# Substitutions in a minibinder against a DUF4296 domain-containing protein

The target was a DUF4296 domain-containing protein from Gammaproteobacteria.

Target sequence: MNLVTLKRSICLVLLTVFMTGPVSAEPPLTPEAYVTIDLSAQAVTVEGIYQRLVRLQENPYDDEDQLRVGQMVQDEVGLIFEEYGVTKTEFLKYGAAHESEINQWLQENPSTASEYDALEQRRTALSNQIRAIKE

Starting binder sequence: SSIIDQMRRFRIFELADEAISKLAKETNLDKIKQIFLDLMKEIFPDDPEILKEAAESVNKKKTPEDAKKFILEIIAEIFKEFEEMAQQ

Folding the sequences together gives this model.
């Protein structure tokens, strides 16, 4: 069965993924701009997880309401890209092509790196609470 | 899990969300398969063996409904593996 083989191959590649596409000569992004956008967008997704938790606690069987939260989050992320004048494609390509420069910028800007740590801690705590509801 | 891994996870979520939106509107089996292969190429651009396995697997699906179900299952598996990596 190719399904099992495909899933296994995906797992192995995700452990060692290299997302290095062709380098674009056009993007106006810098590591600082990329991190600014990414941090804002990820904060929106974490807030969306909180909204999903609150709604699950009130109505654990309302799957349509959960889908609505997901759509609201994606709309808001789209507005962030629009605010900074980038397309999703430009953002994704820059991030994949410039990981070393982005990481260097984060090492030079530890207060911003700390914001990522706080977001991940909150995401993990919220995800655990959602998992506990589903038991 | 590093900040770079958090960024990679977010990018993959955005790619998958775009593909899911396209799948919701599509009824043509060949186009559904192409949406999946385009997604897999965006996620794994330097892994021709994964792309070959993806093509072989999705090409076995004979109806739009079966193809969409398969594709959503693969997307869910990608997210599951990524979440497990993030907790280490």
């Amino acid at each position: 069965m190719n399904l099992v083989t495909l899933k296994r191959s995906i797992c192995l590649v995700l452990l060692t993924v290299f997302m290095t596409g062709p380098v674009s000569a056009e993007p106006p992004l810098t590591p600082e701009a990329y991190v600014t956008i990414d941090l804002s967008a990820q904060a929106v997704t974490v807030e969306g997880i909180y909204q999903r938790l609150v709604r699950l606690q009130e109505n654990p069987y309302d799957d349509e309401d959960q889908l609505r939260v997901g759509q609201m989050v994606q709309d808001e992320v789209g507005l962030i890209f629009e605010e900074y004048g980038v397309t999703k494609t430009e953002f994704l390509k820059y991030g994949a092509a410039h990981e070393s420069e982005i990481n260097q910028w984060l090492q030079e800007n530890p207060s911003t790196a700390s914001e990522y740590d706080a977001l991940e801690q909150r995401r993990t705590a919220l995800s655990n609470q959602i998992r506990a509801i589903k038991e | 899990s590093s900040i770079i891994d958090q960024m990679r996870r977010f990018r993959i979520f955005e790619l998958a969300d775009e593909a899911i939106s396209k799948l919701a509107k599509e009824t043509n089996l060949d186009k559904i398969k192409q949406i999946f292969l385009d997604l897999m190429k965006e996620i794994f651009p330097d892994d021709p063996e994964i792309l070959k396995e993806a093509a072989e697997s999705v090409n076995k699906k004979k109806t739009p409904e079966d193809a969409k179900k398969f594709i959503l299952e693969i997307i869910a598996e990608i997210f599951k593996e990524f979440e497990e990596m993030a907790q280490q």

Every structure and every effect on binding described here was computed, not measured.

1. With the starting design as the reference, Arg8Lys in the binder's first helix was predicted to be very harmful. Arg8 had rested against target Glu99 and formed a salt bridge with it, whereas the lysine candidate could not be placed reliably on the target. Positive charge alone was apparently not enough.

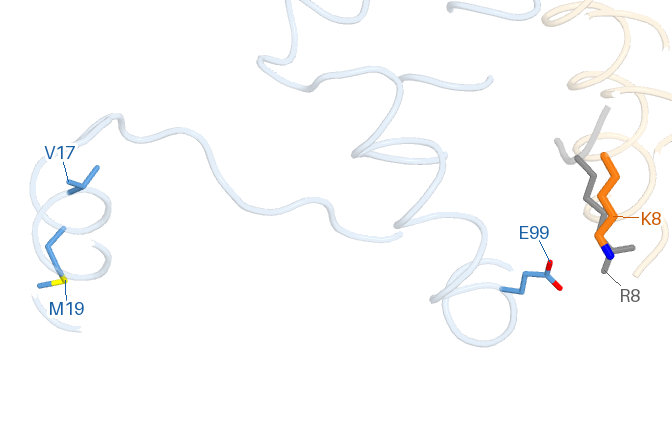
Arg8Lys near target Val17, Met19 and Glu99, with the old side chain gray, the new one orange and target residues blue. Dashes in these pictures mark polar contacts in a single prediction; the text counts only contacts that most of the models share.

2. Computed binding went down sharply with Arg11Gly, one turn along the same helix. Arg11 had hydrogen-bonded to target Tyr34, lain against Leu92 and Gly95, and paired with Glu99. Glycine has no side chain to do this work and can also loosen a helix, which may explain why no dependable complex emerged.

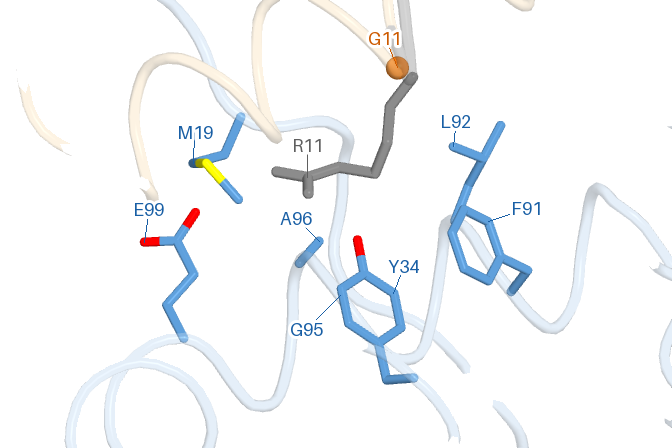
Arg11Gly with target Tyr34, Leu92, Gly95 and Glu99.

3. Arg8Tyr was predicted to be strongly deleterious. Tyrosine is bulky and uncharged, so it could not replace the salt bridge to target Glu99. The candidate's position on the target was too uncertain to read any new contacts.

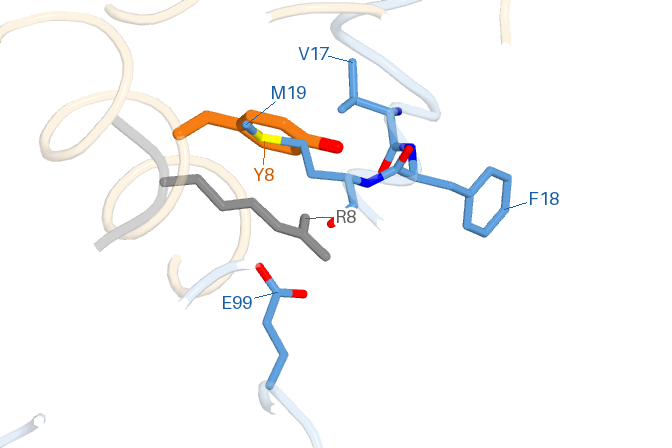
Arg8Tyr laid onto the earlier design's pose, beside target Val17, Phe18, Met19 and Glu99.

4. Ser21Leu, farther along the first helix, was predicted to boost binding greatly. Serine had made no lasting contact, but leucine settled against target Gly70, Gln71 and Gln74, probably covering helical surface that serine was too short to reach. Binder Gln6 also gained hydrogen bonds to target Gln42 and the Tyr116 backbone. This candidate became the reference.

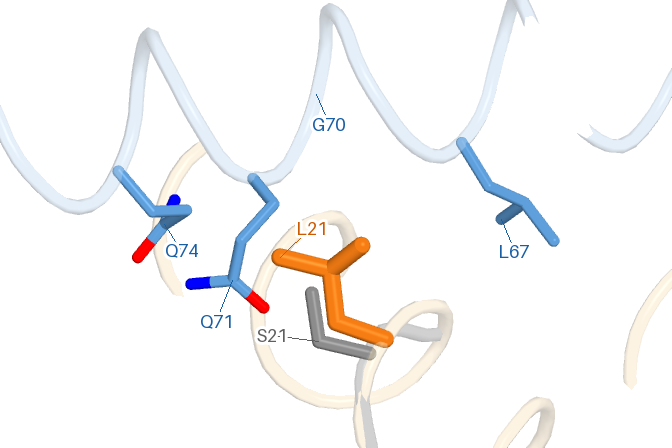
Ser21Leu with target Leu67, Gly70, Gln71 and Gln74, the old binder laid onto the new pose.

5. Predicted binding was much weaker with Gln6Trp. Besides its hydrogen bonds, this first-helix glutamine had fitted against target Tyr116 and Glu120. Tryptophan left no trustworthy arrangement of the complex, perhaps because its large ring could neither fit the space nor reproduce the amide's bonding.

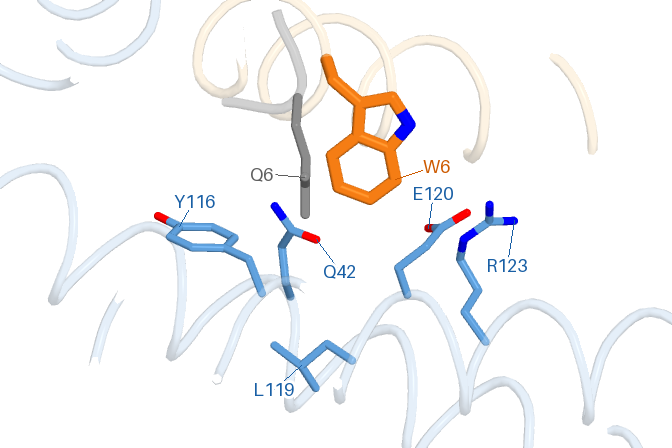
Gln6Trp among target Gln42, Tyr116, Glu120 and Arg123.

6. Met85Ala, in the fourth helix, was predicted to be neutral. Methionine had only grazed target Leu14 in the reference, and alanine made no consistent contact, so there seemed little to lose. The substitution was not kept.

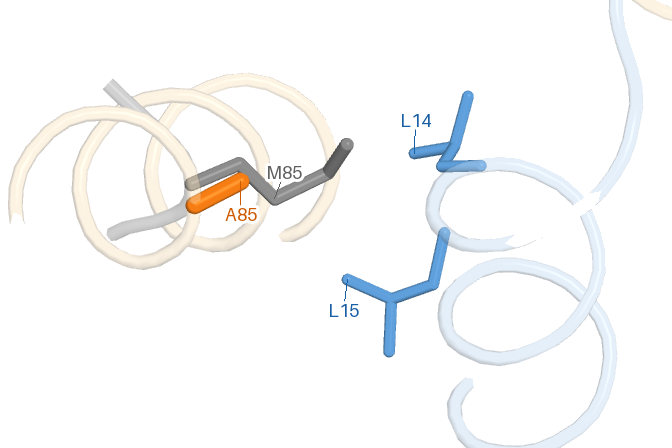
Met85Ala beside target Leu14 and Leu15.

7. Arg8His was predicted to diminish binding severely. The binder shifted, and histidine lay against target Val13 and Leu14 instead of pairing with Glu99. The salt bridge from binder Glu14 to target Lys88 also disappeared. A short, mostly uncharged ring seemed unable to hold the first helix as arginine had.

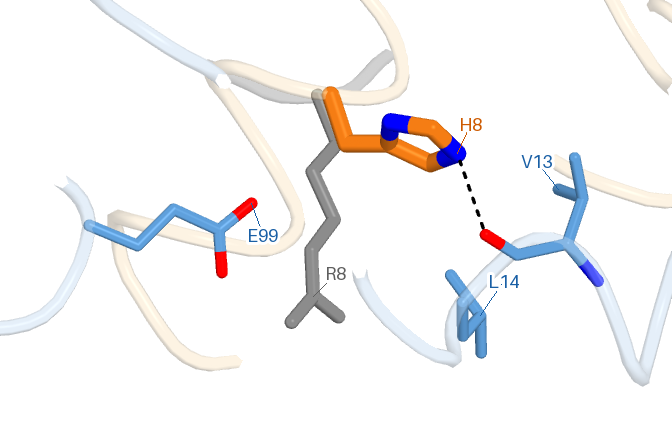
Arg8His with target Val13, Leu14 and Glu99.

8. In the third helix, Ala54Leu was predicted to be harmless but brought no gain. Both side chains touched target Leu6, so the added bulk found no new partner, while contacts elsewhere were both gained and lost. Alanine stayed.

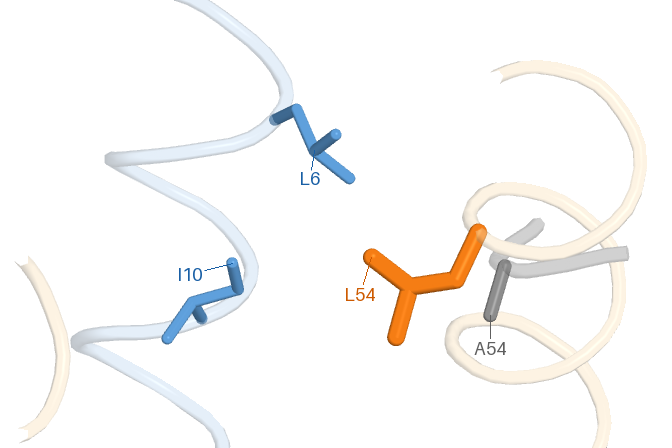
Ala54Leu near target Leu6 and Ile10.

9. Computed binding was essentially unchanged by Asp17Asn in the first helix. Aspartate and asparagine each only brushed target Gln74, suggesting that the negative charge mattered little here. The reference was retained.

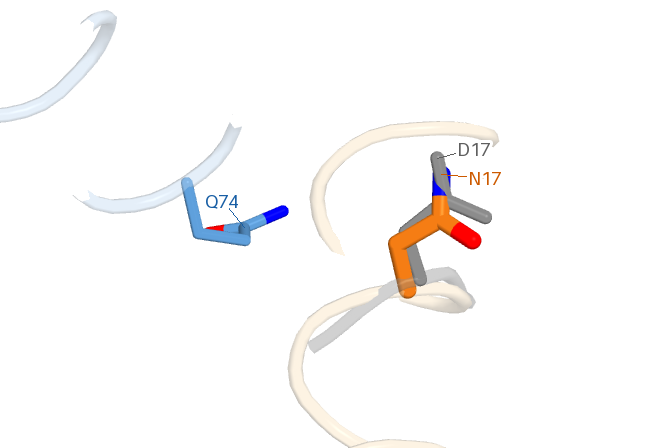
Asp17Asn beside target Gln74.

10. Phe82Leu, in the fourth helix, was predicted to be beneficial. Leucine kept the phenylalanine's contact with target Leu14, so the local contacts did not explain the gain. The smaller side chain may have let the binder settle differently, since its Phe13 now met target Arg123 and its Arg9 no longer sat close to that like charge. This candidate became the reference.

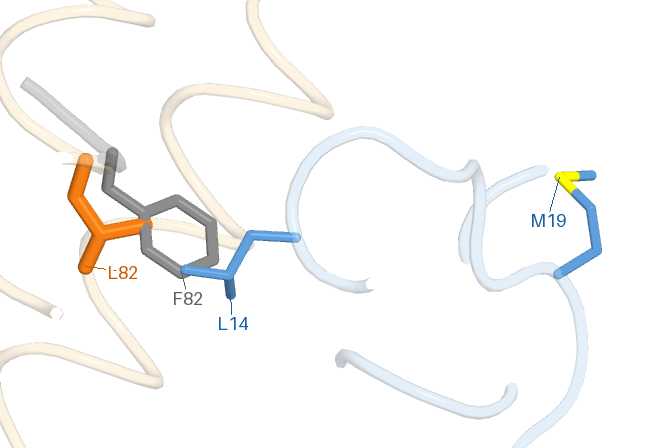
Phe82Leu with target Leu14 and Met19.

11. With Ala24Gly in the first helix, predicted binding was weaker. The alanine methyl group had touched target Leu67, and glycine kept no stable contact. Losing that small nonpolar patch, making the helix more flexible, or both could account for the decline.

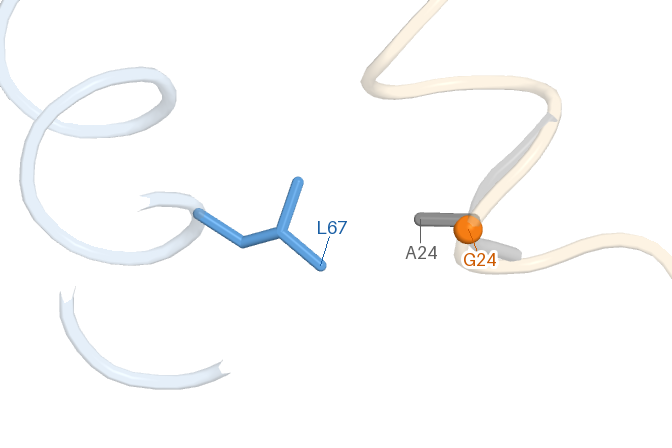
Ala24Gly beside target Leu67.

12. Ile3Lys, near the start of the first helix, was predicted to be highly deleterious. Isoleucine had nestled among target Leu106, Ala113 and Tyr116, while the lysine candidate had no well-defined binding position. Burying a charge in this largely nonpolar patch was probably too costly.

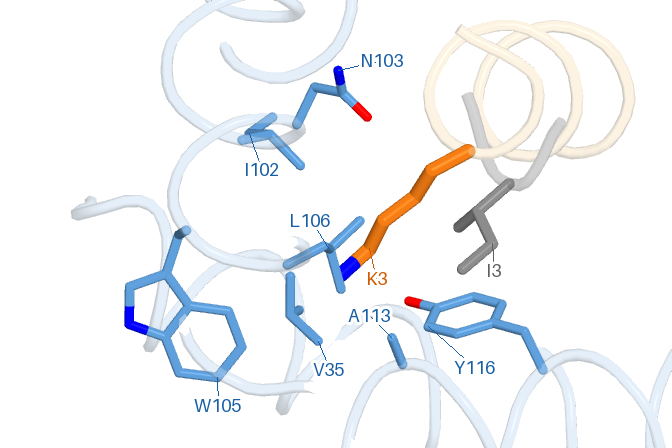
Ile3Lys laid onto the earlier design's pose, among target Ile102, Leu106, Ala113 and Tyr116.

13. Arg8Lys, now made in the reference carrying Leu21 and Leu82, sent computed binding steeply down. Lysine preserved the salt bridge to target Glu99 but lost arginine's close fit against Val17 and Glu99. Hydrogen bonds from binder Gln6 to the target Tyr116 backbone and from binder Arg11 to target Tyr34 vanished too. Arginine's reach and flat guanidinium group therefore appeared to matter beyond its charge.

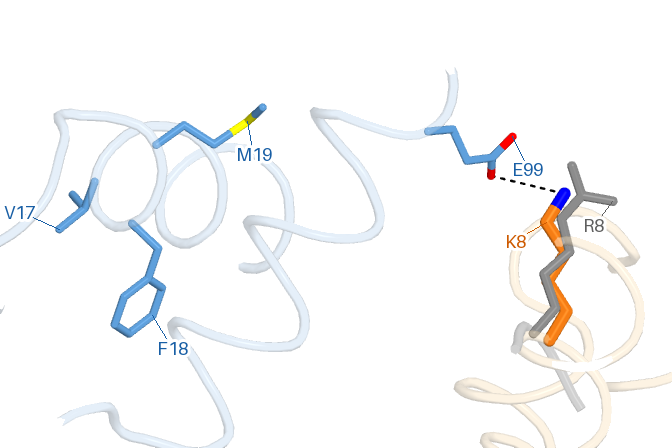
Arg8Lys with target Val17, Phe18, Met19 and Glu99.

14. Predicted binding was stronger with Glu14Leu in the first helix. Glutamate had hydrogen-bonded to target Thr45 and held Lys88 through a salt bridge and a backbone hydrogen bond. Leucine instead hydrogen-bonded through its own backbone to target Gln74. Meanwhile binder Arg8 bonded to the backbone of target Leu14, binder Ile12 met that same residue, and binder Phe13 reached target Thr45. The benefit may have come from this reseating of the helix, as the leucine side chain's contacts offered no explanation. The candidate became the reference.

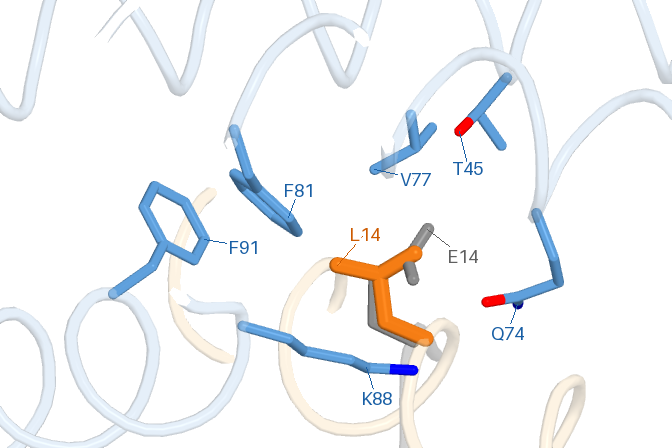
Glu14Leu among target Thr45, Gln74, Val77, Phe81, Lys88 and Phe91.

15. Ile3Met was predicted to be neutral. Methionine occupied the same patch of target Leu106, Ala113 and Tyr116 as isoleucine. Set beside the lysine result, this suggested that nonpolar character counted for more than exact shape. Isoleucine was retained.

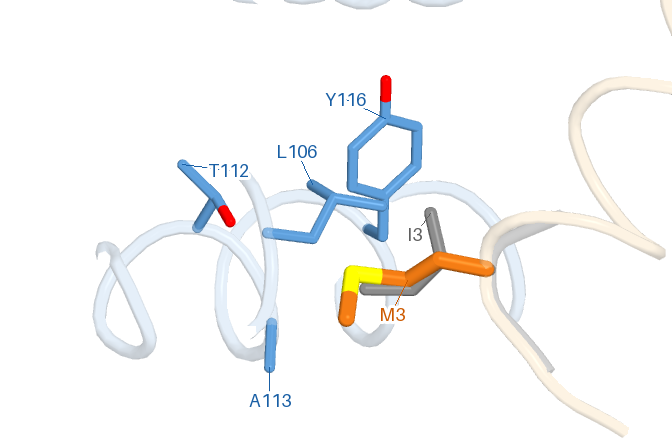
Ile3Met with target Leu106, Thr112, Ala113 and Tyr116.

16. Arg8Glu was predicted to diminish binding greatly. In this reference, arginine had bridged to target Glu99, leaned on Phe18 and hydrogen-bonded to the backbone of target Leu14 and Thr16. Glutamate maintained none of these contacts. It cannot donate such hydrogen bonds and was probably repelled by Glu99.

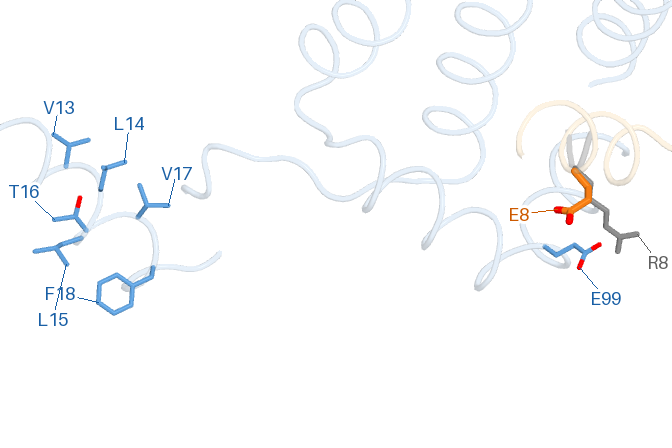
Arg8Glu near target Leu14, Thr16, Phe18 and Glu99.

17. Computed binding held level with Phe10Trp in the first helix. Tryptophan kept the contacts with target Ala41, Gln42, Thr45 and Phe91, reached Val77 and added a hydrogen bond to Thr45. Losses elsewhere, including the hydrogen bond from binder Asp17 to target Gln74, may have offset these additions. Phenylalanine stayed.

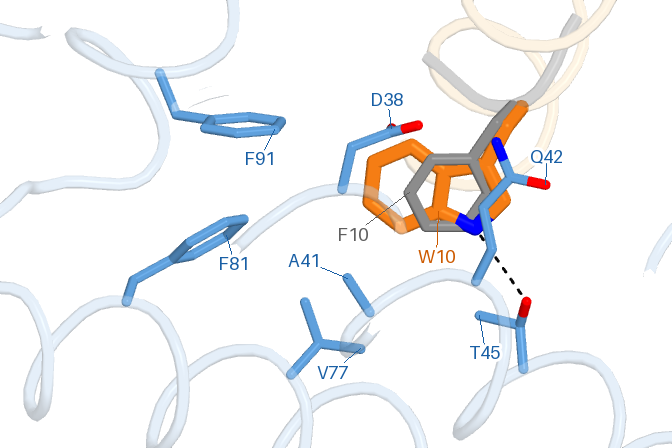
Phe10Trp among target Ala41, Gln42, Thr45, Val77 and Phe91.

18. Ser57Thr, in the third helix, was predicted to be neither helpful nor harmful. Serine had touched target Met1 and hydrogen-bonded to its backbone, while threonine only skimmed Asn2. Contacts with this probably mobile chain end seemed to count for little, and the substitution was not carried forward.

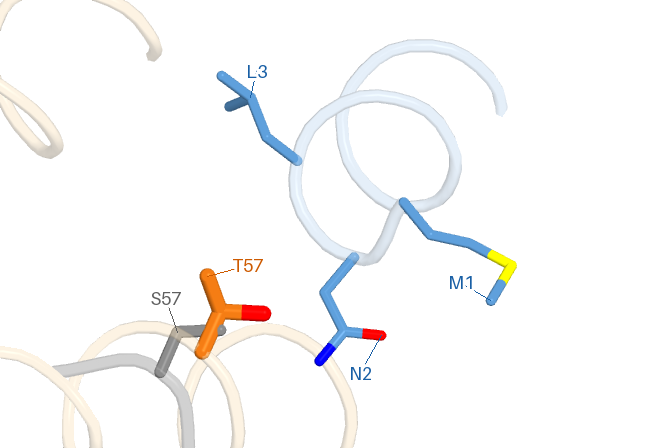
Ser57Thr beside target Met1, Asn2 and Leu3.

The best design overall was candidate 14, which combined Ser21Leu, Phe82Leu and Glu14Leu. Its predicted binding was much stronger than that of the starting design, and its interface was modelled with confidence.

Final binder sequence: SSIIDQMRRFRIFLLADEAILKLAKETNLDKIKQIFLDLMKEIFPDDPEILKEAAESVNKKKTPEDAKKFILEIIAEIFKELEEMAQQ

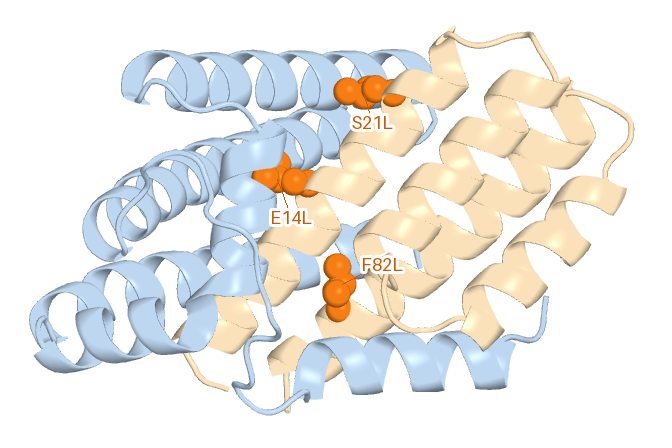
The whole final complex, with the target pale blue, the binder pale orange and the substituted side chains Leu14, Leu21 and Leu82 as orange spheres.

Taken together, the predictions favored a binder anchored by its first helix. At its polar center, Arg8 and Arg11 both paired with target Glu99, and binder Gln6 hydrogen-bonded to target Gln42 and the Tyr116 backbone. Position 8 accepted none of the replacements tried, not even lysine. Positions 6 and 11 also looked important, although each was tested with only one drastic substitution.

Around that center, the predictions favored nonpolar side chains: isoleucine or methionine at position 3, phenylalanine or tryptophan at 10, leucine over glutamate at 14, and alanine over glycine at 24. Leucine at 21, lying along the target helix from Leu67 to Gln74, gave the largest computed gain. In the fourth helix, leucine was preferred to phenylalanine at 82, against target Leu14. The substitutions tried at binder positions 17, 54, 57 and 85 made little difference.

The changes to avoid, by these predictions, were replacing Arg8, putting lysine in the nonpolar patch at position 3 or tryptophan at position 6, and introducing glycine at 11 or 24. An individual polar contact was a poor guide to computed binding, since keeping the salt bridge did not rescue lysine at position 8, and giving one up at position 14 accompanied an improvement.